Side-chain replacements in a minibinder against an alphaproteobacterial HPr

An exposed methionine stood out in a hydrophobic patch on the target, a phosphotransferase system HPr family protein from Alphaproteobacteria. The starting design, a three-helix minibinder of 71 residues, surrounded it with side chains from helices 1 and 3. All structures and binding effects described here were computed, and none was measured in an experiment.

Target sequence: MSRGDAGQCDAAQSDAAESGAARSDAARSDAARSDAAAVLRRDLRIVNRKGLHARASARFVETVERFEAVATVSKDGMRVDGRSIMGLLMLAASHGSVIEVETRGPEAPALLKALAELVGDMFGEGG

Starting binder sequence: SSEDVKELEELFKIYFFNEEKFDDYPIEELEEHRKRLLKLRERFKKESPPYHKIAEELLDFIEDALRRRRQ

Predicted structure:
């Protein structure tokens, strides 16, 4: 008479649809110029006493390199690559400074979150 | 100079990207790196204050390690 087919008719297709979406995302990369949809931006305040000094900058770069994404860091009109140790040190971001972090790429949201947590946790230096 | 910056960057990578590696370096190597950094610091003193500061941070790490080793 009636049967309950809700909830089980698509179990085998979930994986295939996910794979198809991933391939579609790759094709959309060549159109990113028109909308810049993958760029995320956030201001981060430097809260550790020594600022973006040698060890903090090394931690920043190590964090960036763990994600499939890139970061650009800006302060006072200077923009540097988030993978550039010497660039980050040249920003001279002291305690209380604000840096603008932009991320882009497949893991841009996760990278931005990790960088915000790193900066907010005083680069692991304690308070 | 760009060669000086490159040398500073290489020394920076040795000491700041692999935790505790400077504690395990042979004392002769720490002394040689210290000598190189002293020269770099003097060269940066007048032409690049940010690189001068980086060199001083690295010297502090190396001199602390040498002080502990000389005990």
């Amino acid at each position: 008479m009636s049967r309950g087919d809700a909830g089980q008719c698509d179990a085998a297709q979930s994986d295939a649809a996910e794979s198809g979406a991933a391939r579609s995302d790759a094709a959309r990369s060549d159109a990113a110029r028109s909308d810049a949809a993958a760029v995320l931006r956030r201001d981060l305040r430097i809260v550790n006493r020594k600022g973006l000094h040698a060890r903090a900058s090394a931690r920043f770069v190590e964090t960036v390199e763990r994600f499939e994404a890139v970061a650009t860091v800006s302060k006072d009109g200077m923009r540097v690559d988030g993978r550039s140790i010497m660039g980050l040190l040249m920003l001279a971001a002291s305690h209380g400074s604000v840096i603008e972090v932009e991320t882009r790429g497949p893991e841009a949201p996760a990278l931005l979150k990790a960088l915000a947590e790193l900066v907010g946790d005083m680069f692991g230096e304690g308070g | 100079s760009s060669e000086d910056v490159k040398e500073l960057e290489e020394l920076f990578k040795i000491y700041f990207f692999n935790e505790e590696k400077f504690d395990d370096y042979p004392i002769e190597e720490l002394e040689e790196h210290r000598k190189r950094l002293l020269k770099l610091r003097e060269r940066f003193k007048k032409e690049s204050p940010p690189y001068h500061k980086i060199a001083e941070e690295l010297l502090d790490f190396i001199e602390d390690a040498l002080r502990r080793r000389r005990q």

That methionine, target Met86, shared the patch with Ile85, Leu89 and Met90. The binder also reached a second target helix bearing Ala54, Arg55, Ala58 and Arg59. Each variant was made from, and compared with, the best design up to that point, called the baseline.

(1) P50I/Y51F/R68K altered helix 3, where Pro50 touched target Met90, Tyr51 touched target Met86 and Met90, and Arg68 had no lasting partner. The variant was predicted to destabilize the complex and was dropped. It could not be placed reliably on the target. Losing the rigid proline or the tyrosine hydroxyl may have mattered, but the replacements were not separated.

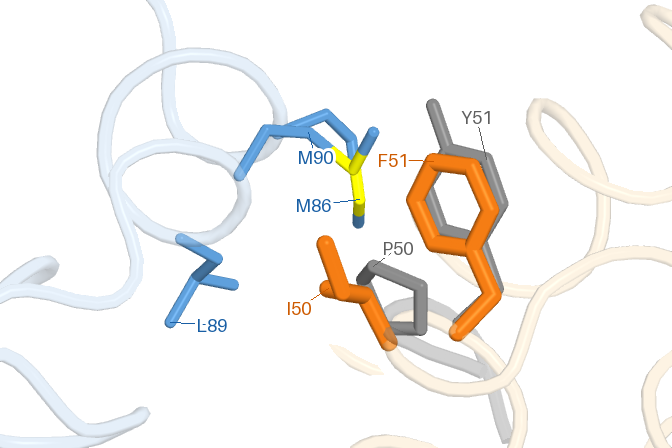
P50I/Y51F laid onto the earlier design's pose, with old side chains gray, new ones orange, and target Met86, Leu89 and Met90 blue. Throughout, dashed lines are the polar contacts of just the one model drawn; the text goes by what most predictions agree on, which may be fewer bonds.

(2) Y51W enlarged the binder ring that lay against target Met86 and Met90. This replacement was predicted to destabilize the complex, so the baseline stood. No dependable binding geometry emerged; the indole may have been too bulky for the space beside the methionines.

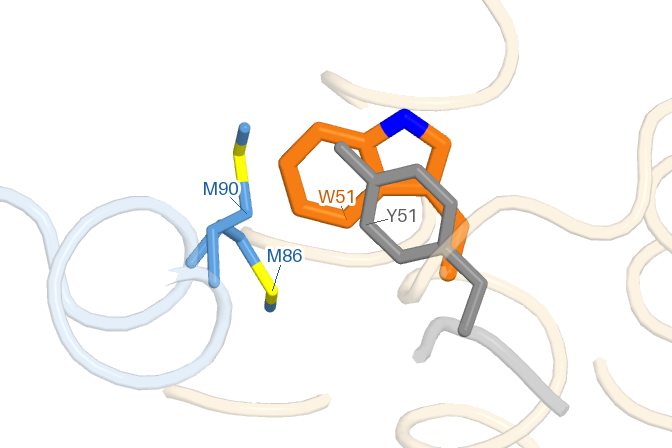
Y51W with target Met86 and Met90.

(3) D23I exchanged a loop aspartate, which made no consistent contact with the target, for a branched hydrophobic residue. It was predicted to stabilize the complex and became the baseline. Ile23 did not engage the target either, so the contacts left the gain unexplained.

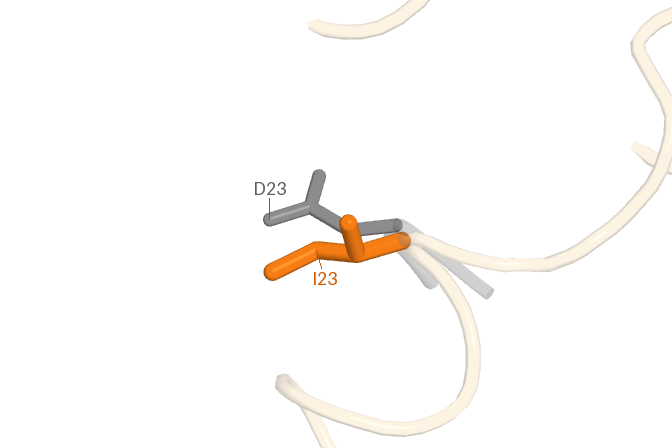
D23I, with no target residue close enough to draw.

(4) I54A shortened a helix 3 side chain that rested on target Met86 and Leu89. Predicted stability was essentially unchanged, and Ile54 was retained. The new alanine only grazed target Ala54 and Leu89. However, binder Val5 reached target Met86, binder Phe16 reached target Ala58, and binder Glu57 hydrogen-bonded to the backbone of target Arg55, perhaps offsetting the lost packing.

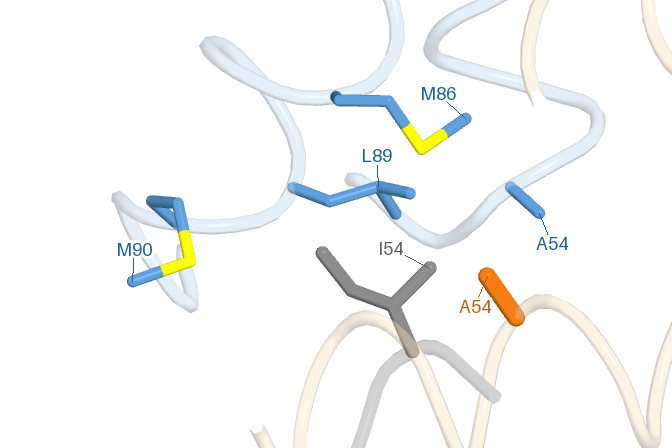
I54A with target Ala54, Met86, Leu89 and Met90.

(5) H33Y replaced a helix 2 histidine that lay outside the interface. The variant was predicted to destabilize the complex severely and was discarded. Its position on the target was uncertain. An effect on the binder's own fold was conceivable, but no contact accounted for the result.

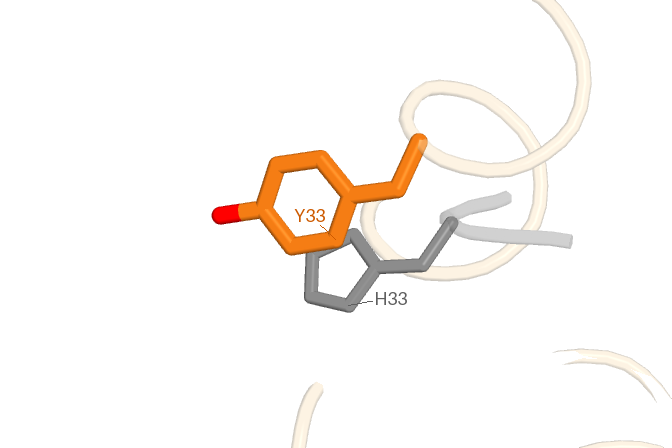
H33Y, with no target residue in drawing range.

(6) F12I/Y25L/K35E changed Phe12 of helix 1, which spanned target Ala54, Ile85, Met86 and Leu89, along with two residues off the interface, Tyr25 in a loop and Lys35 in helix 2. Together the replacements were predicted to stabilize the complex, and all were carried forward. Ile12 packed against target Ile85, as did binder Lys13, while binder Val5 met target Met86 and binder Glu19 regained a salt bridge to target Arg59. Removing the ring may have let helix 1 settle closer, although no single replacement could be credited.

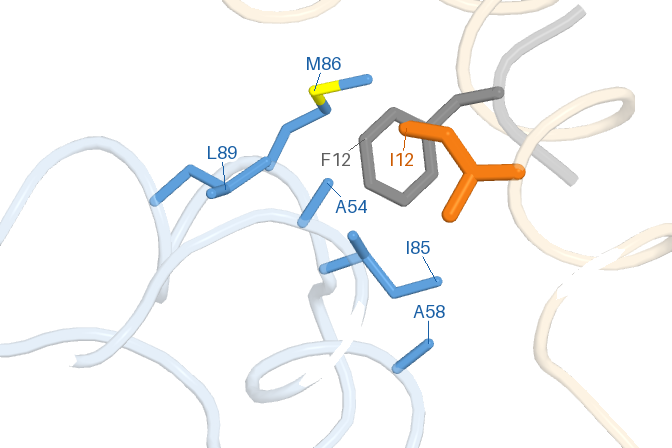
F12I with target Ala54, Ala58, Ile85, Met86 and Leu89.

(7) I12V removed one carbon from the binder side chain now resting on target Ile85. It was predicted to destabilize the complex greatly, and Ile12 stayed. The variant had no reliable docked arrangement. Valine keeps the branching of isoleucine, so insufficient reach was a plausible cause.

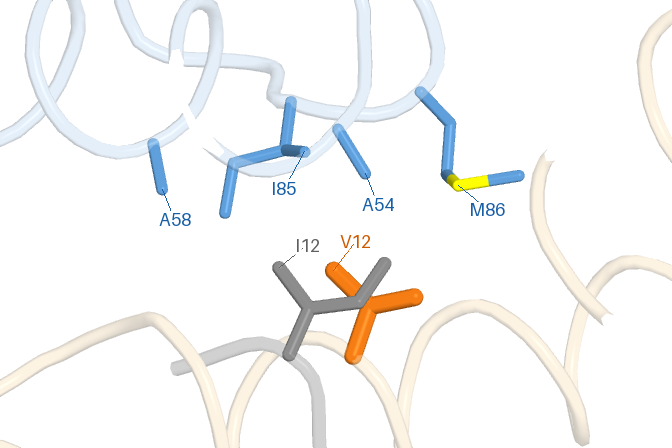
I12V with target Ala54, Ala58, Ile85 and Met86.

(8) I54A was made on the updated baseline, in which binder Ile54 touched only target Leu89. The replacement was predicted to stabilize the complex strongly and was adopted. The alanine still packed against Leu89. Binder Tyr51 gained packing on that leucine and a hydrogen bond to the backbone of target Met86, while binder Glu57 bonded to the backbone of target Arg55. A small side chain probably let these neighbours approach the target. The contrast with variant 4 suggested that the benefit depended on the replacements from variant 6.

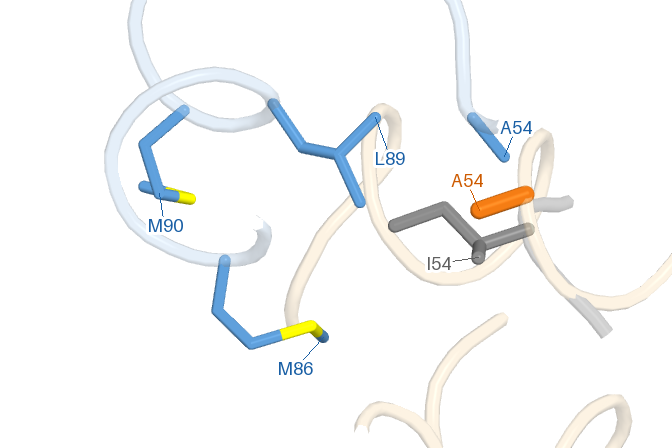
I54A among target Ala54, Met86, Leu89 and Met90.

(9) N18G/E63D/D64E removed the side chain of loop residue Asn18, whose backbone hydrogen-bonded to target Glu62, and swapped two helix 3 acids that lacked target partners. The combination was predicted to destabilize the complex and was not kept. Gly18 merely brushed Glu62, and the acids remained unengaged. Glycine may have loosened the loop, though its effect was not isolated.

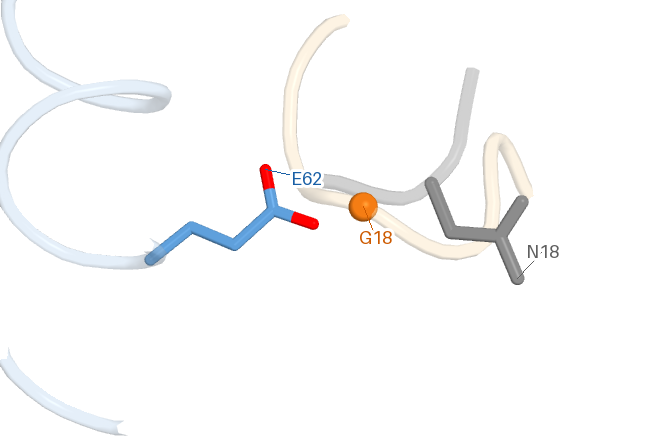
N18G with target Glu62.

(10) E9G/F16M/E19K altered helix 1 and the following loop. Glu9 had lain against target Met86, Phe16 against target Ala54 and Arg55, and Glu19 had formed salt bridges with target Arg55 and Arg59. A large destabilization was predicted, leaving the baseline in place. No trustworthy pose was obtained. Lysine facing arginines would be repelled, glycine weakens helices, and methionine lacks a flat ring, so any of the three could have contributed.

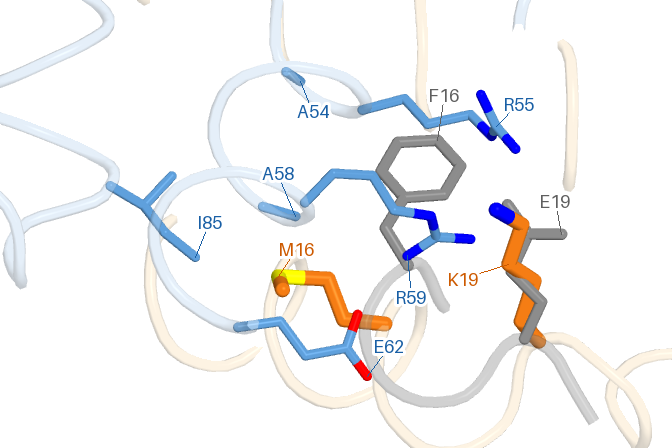
F16M/E19K laid onto the earlier design's pose, with target Ala54, Arg55, Ala58, Arg59, Glu62 and Ile85.

(11) H33Y was applied to the current baseline, where binder His33 still had no steady partner on the target. It was predicted to destabilize the complex and was set aside. Tyr33 stayed off the interface, yet binder Phe17 lost target Val61 and binder Asn18 lost its backbone bond to target Glu62. The larger ring may have shifted the loop indirectly, a disturbance that would also fit variant 5.

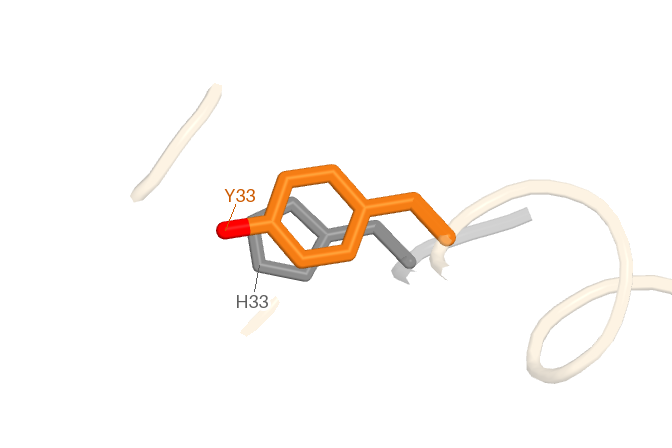
H33Y, with no target residue near enough to show.

(12) A54M lengthened the binder alanine that touched target Leu89. The variant was predicted to destabilize the complex markedly, so alanine remained. Met54 reached target Ala54, Met86 and Leu89, and binder Phe17 gained target Glu65. However, binder Tyr51 lost its bond to the Met86 backbone and its packing on Leu89, and binder Asn18 lost its bond to target Glu62. The methionine probably acted as a wedge, making contacts at the expense of other residues.

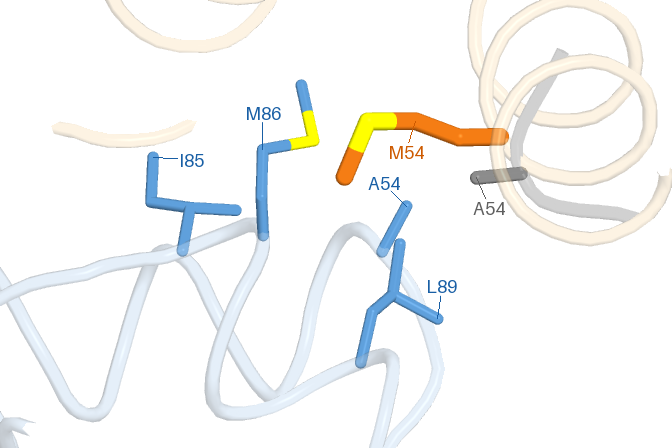
A54M with target Ala54, Ile85, Met86 and Leu89.

(13) S2I/E32G/A65L changed one residue in each binder helix, none in regular contact with the target. The set was predicted neither to stabilize nor to destabilize the complex appreciably, and the baseline was kept. The new residues also stayed clear of the target, consistent with a neutral result.

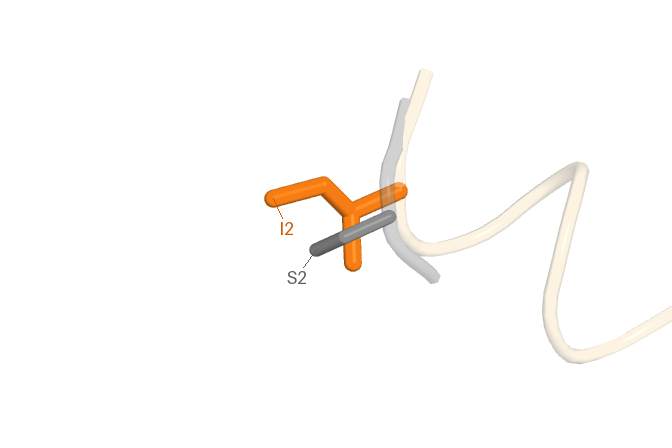
S2I, with no target residue close enough to draw.

(14) P49K/A65L replaced two helix 3 residues, both without lasting target contacts. The pair was predicted to stabilize the complex and entered the baseline. Neither new side chain engaged the target, although binder Glu19 gained packing against target Arg55. Since A65L had also appeared in the neutral variant 13, an adjustment near the start of helix 3 by P49K was plausible, but neither replacement was tested alone.

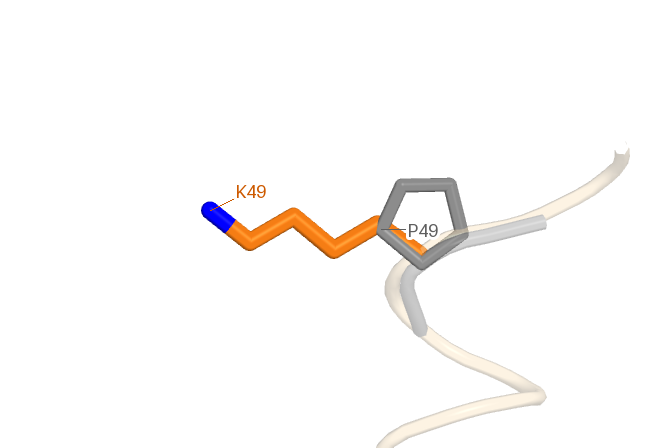
P49K, with no target residue in drawing range.

(15) E57Q neutralized a helix 3 glutamate that packed against target His53 and Ala54 and hydrogen-bonded to His53 and to the backbone of target Ala54 and Arg55. The amide was predicted to destabilize the complex, and Glu57 was retained. Gln57 kept the His53 contacts and the Ala54 backbone bond, but lost the Arg55 bond and the Ala54 packing. A carboxylate accepts hydrogen bonds through both oxygens, which likely suited consecutive backbone NH groups better.

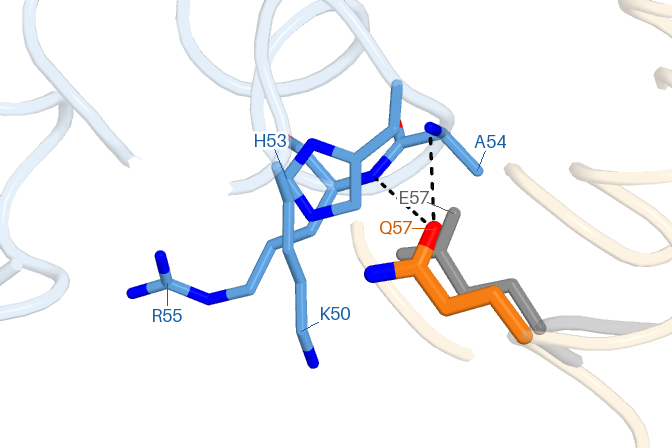
E57Q with target Lys50, His53, Ala54 and Arg55.

(16) F16L put an aliphatic side chain in place of the helix 1 ring covering target Ala54 and Arg55. Leucine was predicted to destabilize the complex and was not adopted. It touched the same residues and added a backbone hydrogen bond to target Arg59, but binder Ile12 lost target Ala54. The broad ring may have covered this surface better and supported the packing beside it.

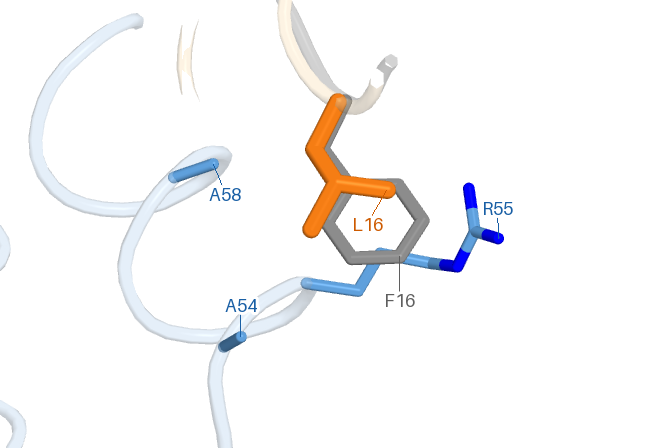
F16L with target Ala54, Arg55 and Ala58.

(17) F16S introduced a small polar residue at the same position over target Ala54 and Arg55. The prediction was again destabilization, so Phe16 stayed. Ser16 scarcely reached target Ala54, Arg55 and Ala58. Binder Tyr15 gained packing and a backbone hydrogen bond with Arg55, and binder Ile12 met target Met86. Meanwhile, binder Phe17 lost target Ile85, Asn18 lost its bond to target Glu62, and Glu19 lost its packing on Arg55. As with leucine, the new contacts apparently could not make up for the ring.

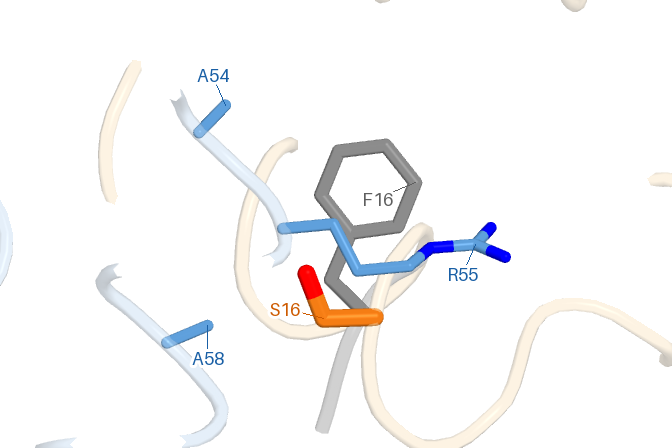
F16S with target Ala54, Arg55 and Ala58.

(18) R43K/P50I changed Arg43 of helix 2, which was off the interface, and Pro50, which lay against target Leu89 and Met90. This variant was predicted to destabilize the complex and was dropped. Ile50 kept those partners, but binder Ala54 lost Leu89, binder Ile12 lost target Ala54, and binder Glu19 lost its salt bridge to target Arg59. Proline may have helped orient helix 3, in keeping with variant 1, although P50I was never tested alone.

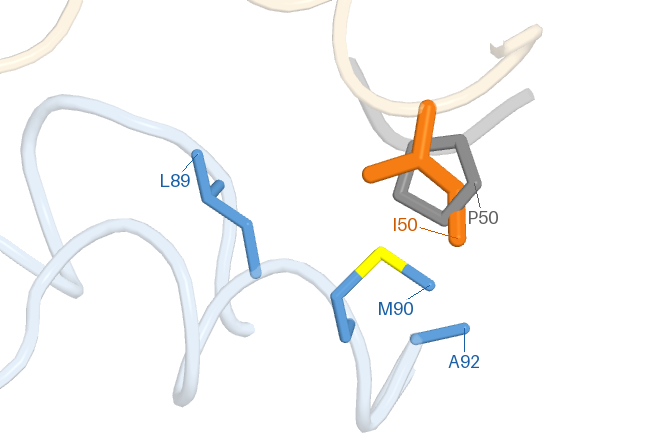
P50I with target Leu89, Met90 and Ala92.

The best design overall was variant 14, which carried F12I/D23I/Y25L/K35E/P49K/I54A/A65L. Relative to the starting design, these replacements were predicted to stabilize the complex greatly, and the interface was modelled with confidence.

Final binder sequence: SSEDVKELEELIKIYFFNEEKFIDLPIEELEEHRERLLKLRERFKKESKPYHKAAEELLDFIEDLLRRRRQ

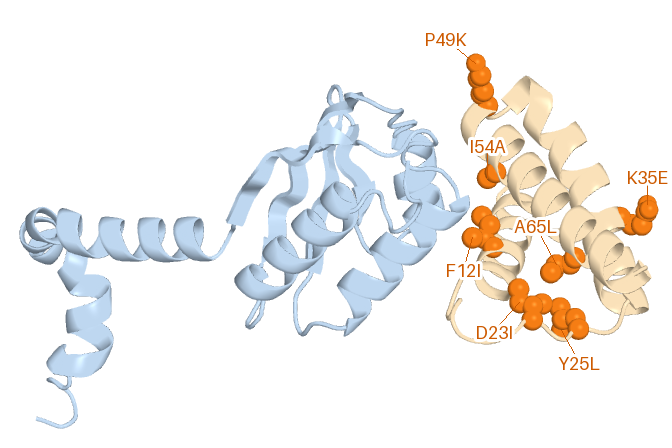
The whole final complex, with the target pale blue, the binder pale orange, and side chains that differ from the start as orange spheres.

On the target's hydrophobic patch, the predictions favored close fit over bulk. Binder Val5, Leu8 and Glu9 lay against target Met86, while binder Ile12, Lys13 and Phe17 covered target Ile85. Position 12 did much better with isoleucine than with valine. Over target Leu89 and Met90, the preferred arrangement was proline at binder position 50, tyrosine at 51 with its hydrogen bond to the Met86 backbone, and, in the later background, a small alanine at 54.

Around the other target helix, the predictions favored an aromatic ring at binder position 16 over target Ala54 and Arg55, and a glutamate at 57 facing target His53 and the adjoining backbone. They also retained a binder loop in which Phe17 packed on target Ala58, Val61 and Glu62, the Asn18 backbone bonded to Glu62, and Glu19 paired with target Arg55 and Arg59. They disfavored tryptophan at binder position 51, methionine at 54, leucine or serine at 16, glutamine at 57 and, even outside the interface, tyrosine at 33. Glycine at 9 or 18, methionine at 16, lysine at 19 and isoleucine at 50 were also suspect, though each appeared only alongside other replacements.